# Reshaping a Nanobody Against a Pyridoxamine 5'-Phosphate Oxidase Family Protein

The target is a pyridoxamine 5'-phosphate oxidase family protein from Clostridium, and the binder is a nanobody, a single antibody domain that reaches its target mainly through three loops, CDR1 to CDR3. The structures and the rankings below were all computed, not measured at the bench, and whether any of these designs really binds is unknown. Residues are numbered sequentially along each chain.

Target: MDFLKEFNRLMEESKNIALATSKDNLPNVRILSYSYDAQDKGVVYFLTFKGTQKTFELEENNKVSFTTIPDGTSEVIRVADAIVSKCEGDIDKIKSIIIKRFPEQEALISNSGHILDFYEIKFNEANVILGPNKTGKVIL

Starting nanobody: QVQLVESGGGLVQAGGSLRLSCAASGFTVIRYYMYWYRQAPGKEREWVAAIEPFSDDTEYADSVKGRFTISRDNAKNTVYLQMNSLKPEDTAVYYCYVYVDRKYWGQGTQVTVSA

In the starting model, CDR1 placed Tyr33 against target Gln105 and Tyr35 against target Leu108. CDR2 supplied much of the polar contact: Glu52 hydrogen-bonded to target Thr48 and to the backbone of target Phe49, and paired with target Lys54 in a salt bridge that Asp57 shared. Phe54 lay against target Asn16 and Ile31, and Glu59 against target Phe49 and Ile115. From CDR3, Tyr99 rested on target Pro103 and Glu104. Framework Trp47 met target Ser112 and Ile115.

Each mutant was built on the best sequence found up to that point, called the parent sequence.

## Y33W + Y35W + F54G

This mutant changed two CDR1 tyrosines to tryptophan and a CDR2 phenylalanine to glycine. It came out ahead in the prediction and became the parent sequence. Trp33 kept target Gln105 and added Leu47, Phe49 and Leu108, while Trp35 kept Leu108 and added Glu104. Gly54 gave up most of Phe54's contact, just grazing target Ile31. Elsewhere, Arg31 gained a backbone hydrogen bond to target Asn16. The larger aromatic surface of tryptophan probably suited this mostly greasy patch, though the share owed to F54G is unknown.

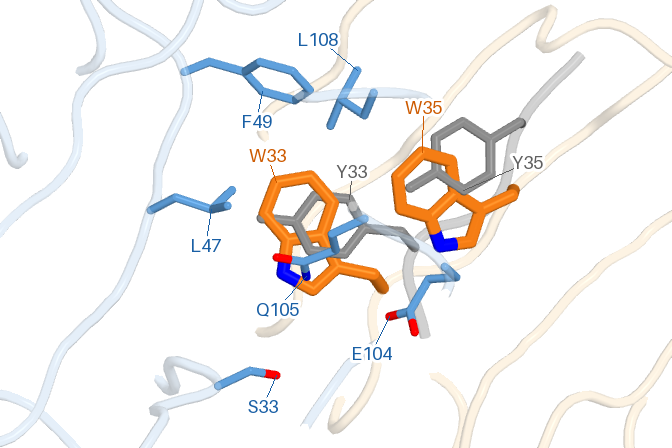
Y33W and Y35W near target Leu47, Phe49, Glu104, Gln105 and Leu108, with the old side chains gray, the new ones orange and the target's residues blue. Throughout, dashed lines are the polar contacts of just the one model drawn; only those that persist from model to model count as bonds in the text.

## P53D + T58Y + K103E

Here CDR2 received an aspartate and a tyrosine, and CDR3 a glutamate. The mutant outperformed its parent in silico by a wide margin, and all three edits were carried forward. Pro53 had made only slight contact with target Ile31 and Ser33. Asp53 lay against target Leu32 and Ser33 and hydrogen-bonded to Ser33, including its backbone. Tyr58 touched target Phe49 as lightly as Thr58 had, and residue 103 had no steady contact before or after. The new polar bonds at position 53 are the likeliest visible reason, but the edits were not separated.

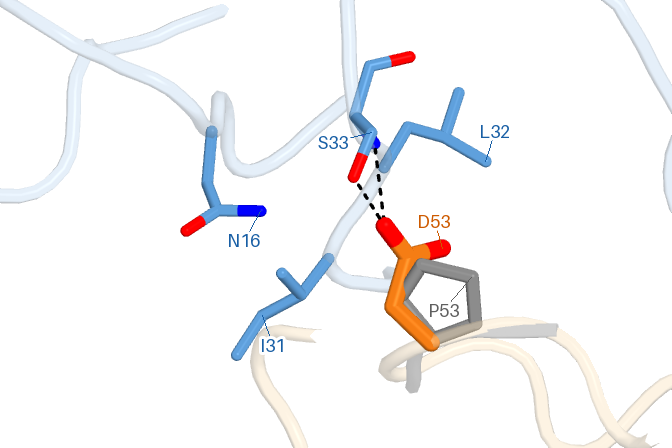
P53D beside target Asn16, Ile31, Leu32 and Ser33.

## I30L + G54M + Y97W

These edits swapped one greasy residue for another in CDR1, put methionine at position 54 and exchanged one aromatic for another in CDR3. The mutant came out far behind in the prediction, so the parent sequence stood. The nanobody shifted on the target. Leu30 lost Ile30's contact with target Ile31, and Trp97 lost Tyr97's contact with target Glu104. Met54 did reach Ile31, but Arg31 lost its hydrogen bonds to target Asn16 and to the backbone of Ile69. The added bulk may have disturbed a close fit, though no single edit can be blamed.

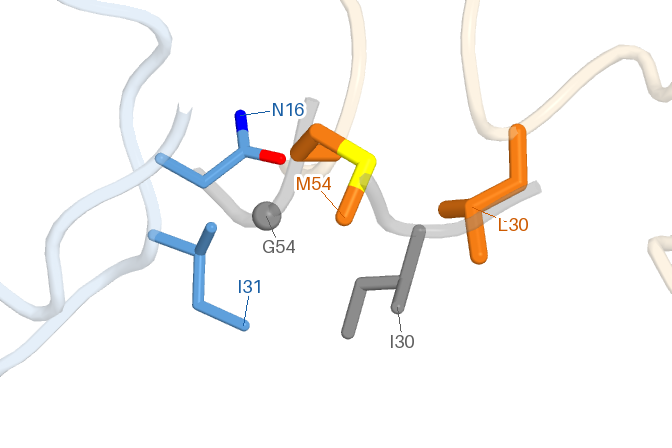
I30L and G54M near target Asn16 and Ile31.

## G54S + Y99L

Serine replaced Gly54, and leucine replaced Tyr99 in CDR3. The mutant underperformed heavily in silico and was dropped. In the parent sequence, Gly54 only skimmed target Arg30 and Ile31, while Tyr99 lay across target Pro103 and Glu104. The model found no dependable placement for the mutant, so its new contacts cannot be read. Leucine lacks an aromatic ring, which may have weakened the CDR3 contact.

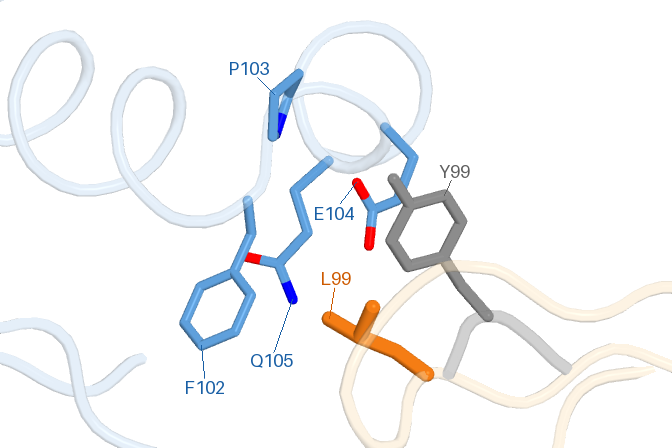
Y99L near target Phe102, Pro103, Glu104 and Gln105.

## G54I + D57S + Y58W

All three edits fell in CDR2: isoleucine for Gly54, serine for Asp57 and tryptophan for Tyr58. The prediction put this mutant far behind, and the parent sequence was kept. Asp57 had rested on target Thr52 and formed a salt bridge with target Lys54. Serine carries no charge and cannot form that bridge, a plausible contributor to the drop. Tyr58 had only a faint contact with target Phe49 to lose. The mutant's own pose was too uncertain to interpret.

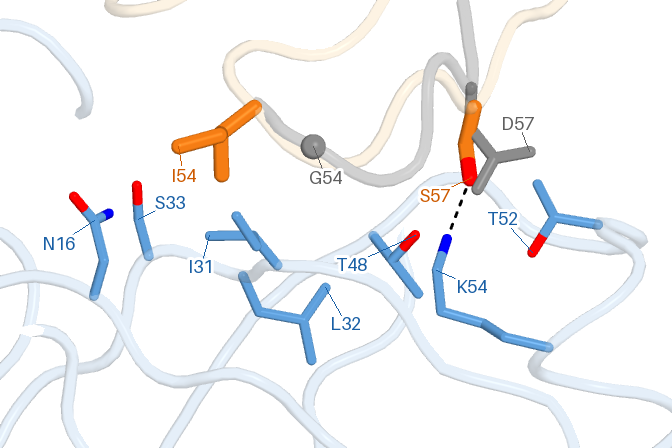
G54I and D57S around target Asn16, Ile31, Leu32, Ser33, Thr48, Thr52 and Lys54.

## G54H + E59D + Y97R

Histidine went in at position 54, aspartate at 59 and arginine at 97. Again the mutant fell far short of the parent sequence in silico, and none of the edits was retained. Glu59 had packed against target Phe49, and Tyr97 against target Glu104. Aspartate keeps the charge of glutamate on a shorter side chain, so it may have reached Phe49 less well. An arginine facing Glu104 might look attractive on charge alone, yet it brought no visible rescue. No trustworthy pose emerged.

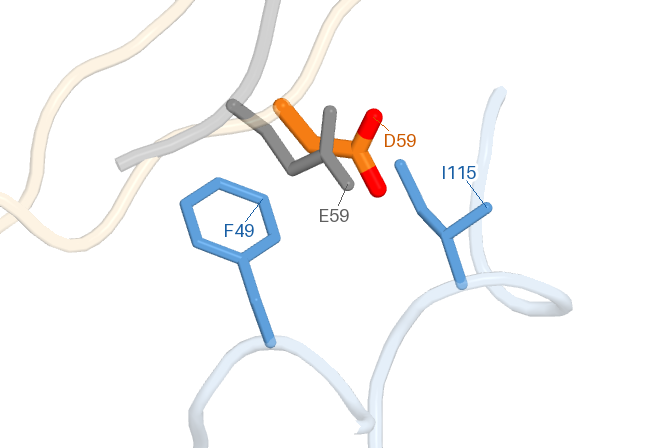
E59D near target Phe49 and Ile115.

## W33S + W35N

Both CDR1 tryptophans were replaced, one by serine and the other by asparagine. The mutant came out far behind in the prediction, leaving the parent sequence unchanged. Trp33 had covered target Leu47, Phe49 and Gln105, and Trp35 had covered Glu104 and Leu108. Serine and asparagine are small and polar, and probably could not replace that aromatic surface. The model could not place the mutant reliably.

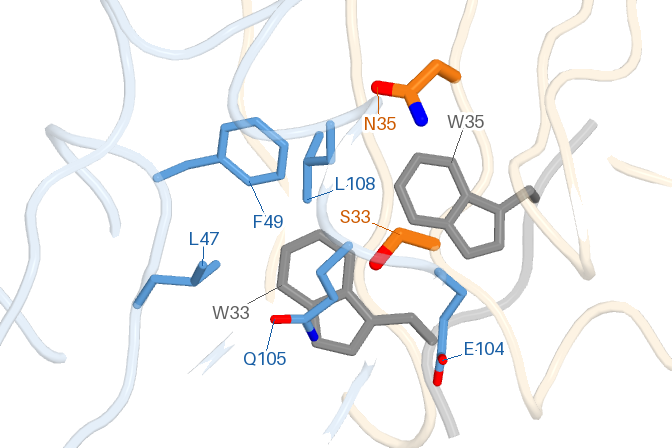
W33S and W35N near target Leu47, Phe49, Glu104, Gln105 and Leu108.

## D57Q + Y97K

Glutamine took the place of Asp57, and lysine that of Tyr97. Relative to the parent sequence, this mutant underperformed in silico by a large margin and was set aside. Glutamine is uncharged, so the salt bridge from Asp57 to target Lys54 could not persist, a likely cost. Tyr97's packing on target Glu104 was also put at risk, but without a dependable pose the two effects cannot be told apart.

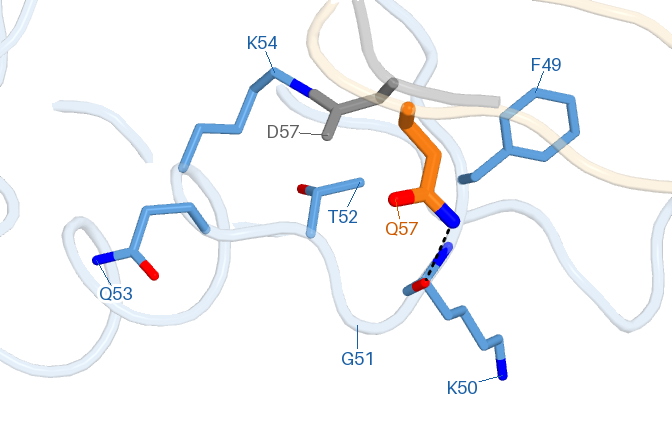
D57Q near target Phe49, Lys50, Gly51, Thr52, Gln53 and Lys54.

## E59D + Y99L

This mutant paired a shortened acid in CDR2 with leucine in CDR3. It trailed far behind in the prediction, and the parent sequence remained in place. The contacts at stake were Glu59 on target Phe49 and Tyr99 on target Pro103 and Glu104. Loss of the aromatic ring at position 99 may have hurt, as may the shorter reach at 59. The modelled placement was again unreliable.

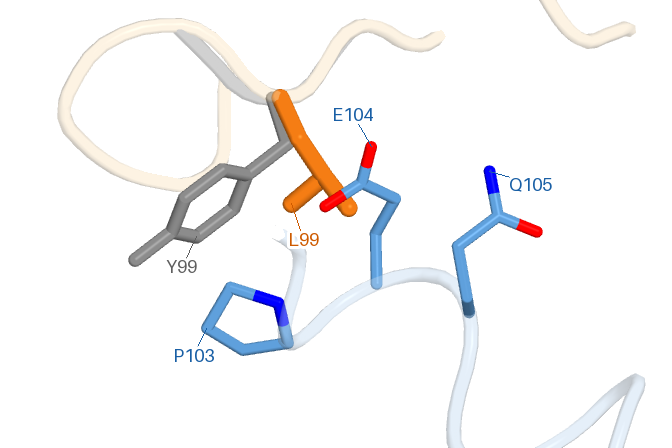
Y99L, laid onto the earlier design's pose, near target Pro103, Glu104 and Gln105.

## E52L + D53W

Two neighboring acids in CDR2 became leucine and tryptophan. The result was a mutant far behind its parent in silico, and neither edit survived. Glu52 had bonded to target Thr48, the backbone of Phe49 and Lys54, while Asp53 had bonded to target Ser33. Leucine can neither hydrogen-bond through its side chain nor pair with a lysine, which probably cost much of this polar network. No firm pose was available to show what replaced it.

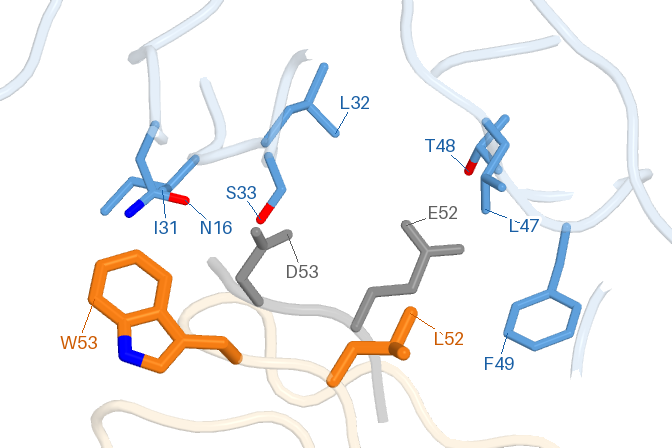
E52L and D53W around target Asn16, Ile31, Leu32, Ser33, Leu47, Thr48 and Phe49.

## D53T + Y97H

Threonine replaced Asp53, and histidine replaced Tyr97. The mutant came out well behind in the prediction, so the parent sequence carried on. Neither new residue held a steady contact, although threonine has a hydroxyl that could in principle hydrogen-bond. Glu52 turned to the backbone of target Ser33 and lost its bond to Thr48, while Asp57 gained a bond to Thr48. These rearrangements probably did not make up for the lost contacts at 53 and 97.

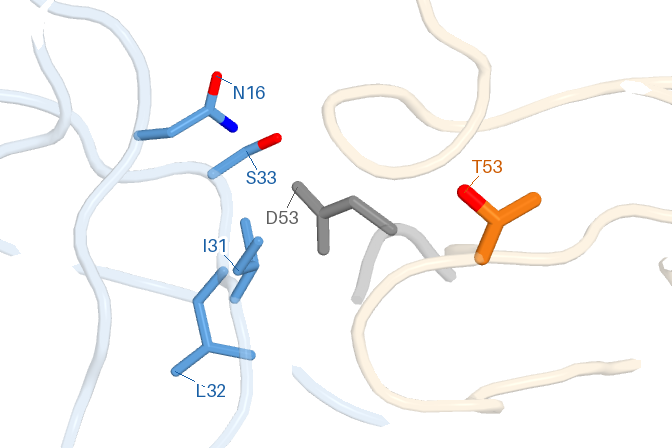
D53T near target Asn16, Ile31, Leu32 and Ser33.

## S55I + D57H + Y99D

Isoleucine entered at position 55, histidine at 57 and aspartate at 99. This mutant underperformed by a wide margin in silico and was not carried forward. Ser55 had lain against target Arg30, Asp57 had paired with target Lys54, and Tyr99 had covered target Pro103 and Glu104. An aspartate close to Glu104 would set two negative charges near each other, a possible penalty. The lack of a clear pose leaves the three edits entangled.

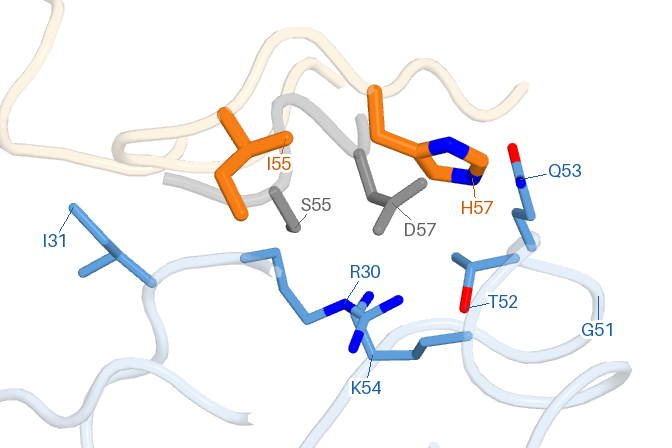
S55I and D57H near target Arg30, Ile31, Gly51, Thr52, Gln53 and Lys54.

## Y32N + S55G

Asparagine replaced Tyr32 in CDR1, and glycine replaced Ser55 in CDR2. The mutant came out ahead in the prediction and became the new parent sequence. The contacts do not explain why: residue 32 had no steady target contact before or after, and Gly55 lost the packing of Ser55 on target Arg30. At most, that serine contact appears to have been dispensable.

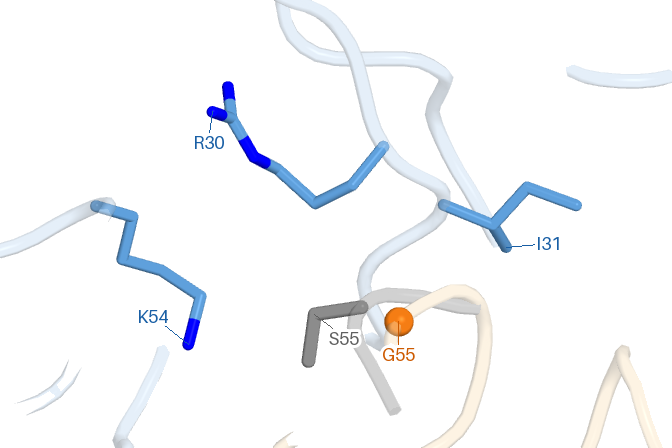
S55G near target Arg30, Ile31 and Lys54.

## E52Q + G55R + Y58P

Three CDR2 positions changed, to glutamine, arginine and proline. The mutant fell far behind the parent sequence in silico and was rejected. Glutamine resembles glutamate in size but has no charge, so the salt bridge to target Lys54 was no longer possible, a likely part of the loss. Gly55 had no steady contact to lose, and Tyr58 only a slight one with target Phe49. The model gave no dependable view of the new interface.

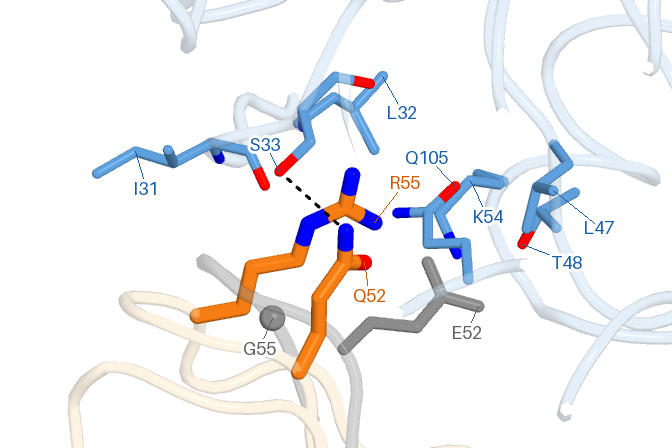
E52Q and G55R around target Ile31, Leu32, Ser33, Leu47, Thr48, Lys54 and Gln105.

## W33Y + D53P

This mutant restored the starting residues at positions 33 and 53. It came out far behind in the prediction, and the parent sequence was retained. Tyr33 hydrogen-bonded to the backbone of target Leu47 but lost Trp33's broad packing on Leu47, Phe49, Gln105 and Leu108. Pro53 rested on target Ile31 and lost Asp53's bonds to Asn16 and Ser33. A proline side chain cannot hydrogen-bond, which fits that loss, though the cost of each edit remains unseparated.

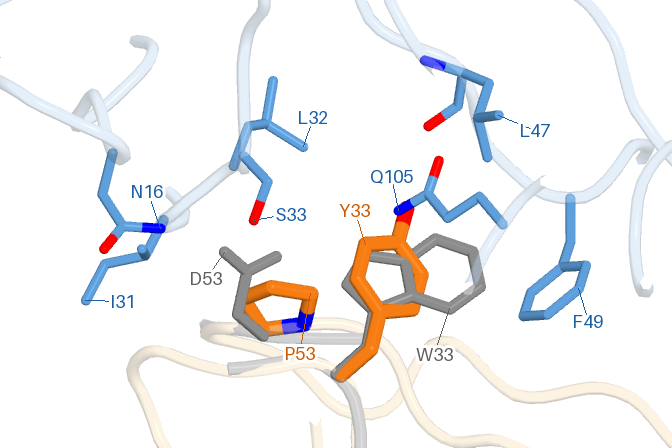
W33Y and D53P near target Asn16, Ile31, Leu32, Ser33, Leu47, Phe49 and Gln105.

## R31S + G54T + Y99F

Serine replaced Arg31, threonine Gly54 and phenylalanine Tyr99. The mutant underperformed severely in silico, and the parent sequence was left as it was. Arg31's side chain had hydrogen-bonded to the backbones of target Ile69 and Pro70, while its own backbone bonded to Asn16. Serine is much shorter and probably could not span the same contacts. Phenylalanine kept the ring at 99 without the hydroxyl, but its effect cannot be isolated, and the pose was not trustworthy.

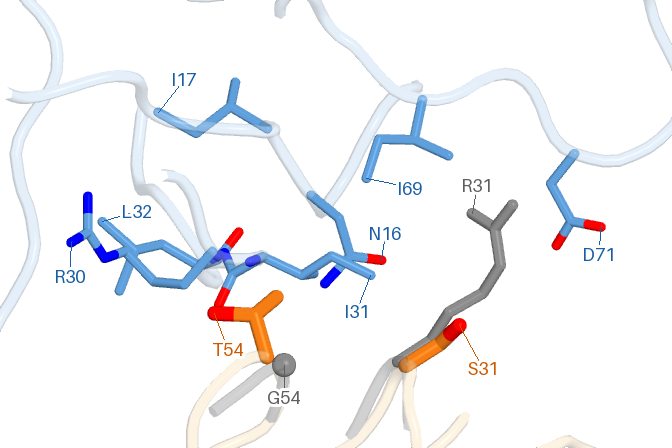
R31S and G54T, laid onto the earlier design's pose, near target Asn16, Ile17, Arg30, Ile31, Leu32, Ile69 and Asp71.

## E52D + D57Q

Glu52 was shortened to aspartate, and Asp57 was neutralized to glutamine. The prediction placed this mutant far behind, so neither edit was adopted. Both parent residues had formed salt bridges with target Lys54. Aspartate keeps the charge but has less reach, and glutamine has no charge, so the pairing with Lys54 was probably weakened. No clear pose showed how much each edit contributed.

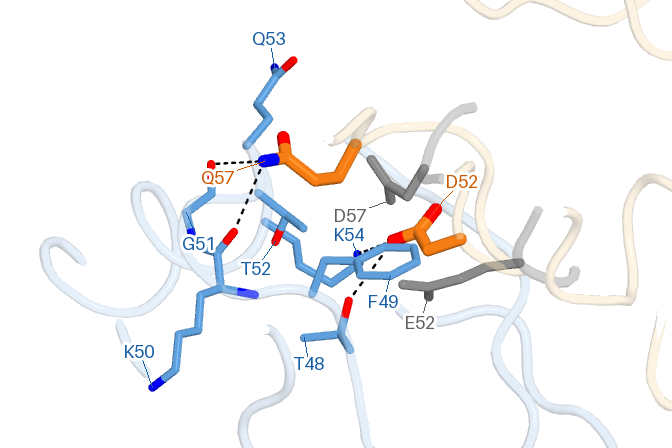
E52D and D57Q around target Thr48, Phe49, Lys50, Gly51, Thr52, Gln53 and Lys54.

## D53S + E59N

Serine replaced Asp53, and asparagine replaced Glu59. The mutant outperformed its parent in silico, and both edits were adopted. Ser53 kept the packing on target Leu32 and a hydrogen bond to Ser33, but gave up the bonds to Asn16 and to the backbone of Ser33. Asn59 stayed on target Phe49 and added Ile115. A small polar residue at 53 seems to have been enough, while the added contact at 59 may have helped.

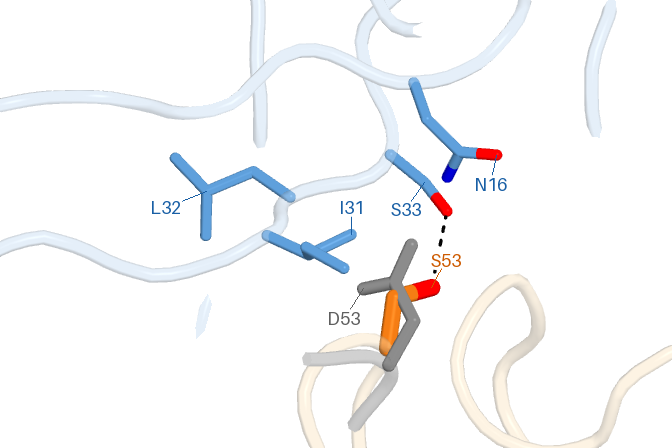
D53S near target Asn16, Ile31, Leu32 and Ser33.

## The best sequence and what the target wants

The D53S + E59N mutant was the overall best, ranked far ahead of the starting design in the prediction.

Best nanobody: QVQLVESGGGLVQAGGSLRLSCAASGFTVIRNWMWWYRQAPGKEREWVAAIESGGDDYNYADSVKGRFTISRDNAKNTVYLQMNSLKPEDTAVYYCYVYVDREYWGQGTQVTVSA

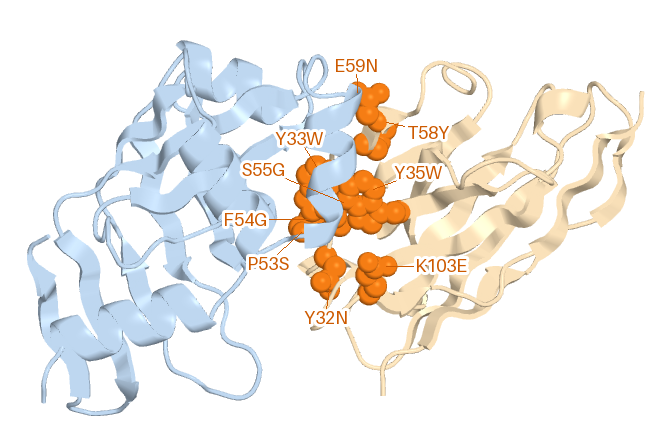
The whole final complex, with the target pale blue, the binder pale orange and the side chains that differ from the start as orange spheres.

The predictions favor a nanobody with broad aromatic side chains at CDR1 positions 33 and 35, covering target Leu47, Phe49, Glu104, Gln105 and Leu108. Tryptophan was favored at both, and small polar replacements are best avoided. Arg31 appears worth keeping for its bonds to target Asn16, Ile69 and Pro70, although its one replacement came with other edits.

In CDR2, the predictions favor acids at 52 and 57, facing target Lys54. Every mutant that altered either one fell far behind, but always alongside another edit. Position 53 suits a residue that can hydrogen-bond to target Ser33: aspartate and then serine were favored, while threonine, proline and tryptophan appeared only in losing mutants. Asparagine at 59 was favored over glutamate in a joint edit, whereas aspartate there never appeared in a winner. Glycine at 54 and 55 is the cautious choice, since larger side chains at either place brought no predicted gain once glycine was there.

In CDR3, tyrosines at 97 and 99 should stay, resting on target Glu104 and Pro103. No substitute tried at either position came out ahead, not even a positive charge at 97, though none was tested alone. What to avoid, then, is removing charge opposite Lys54, shrinking the CDR1 aromatics, or adding bulk at the CDR2 glycines.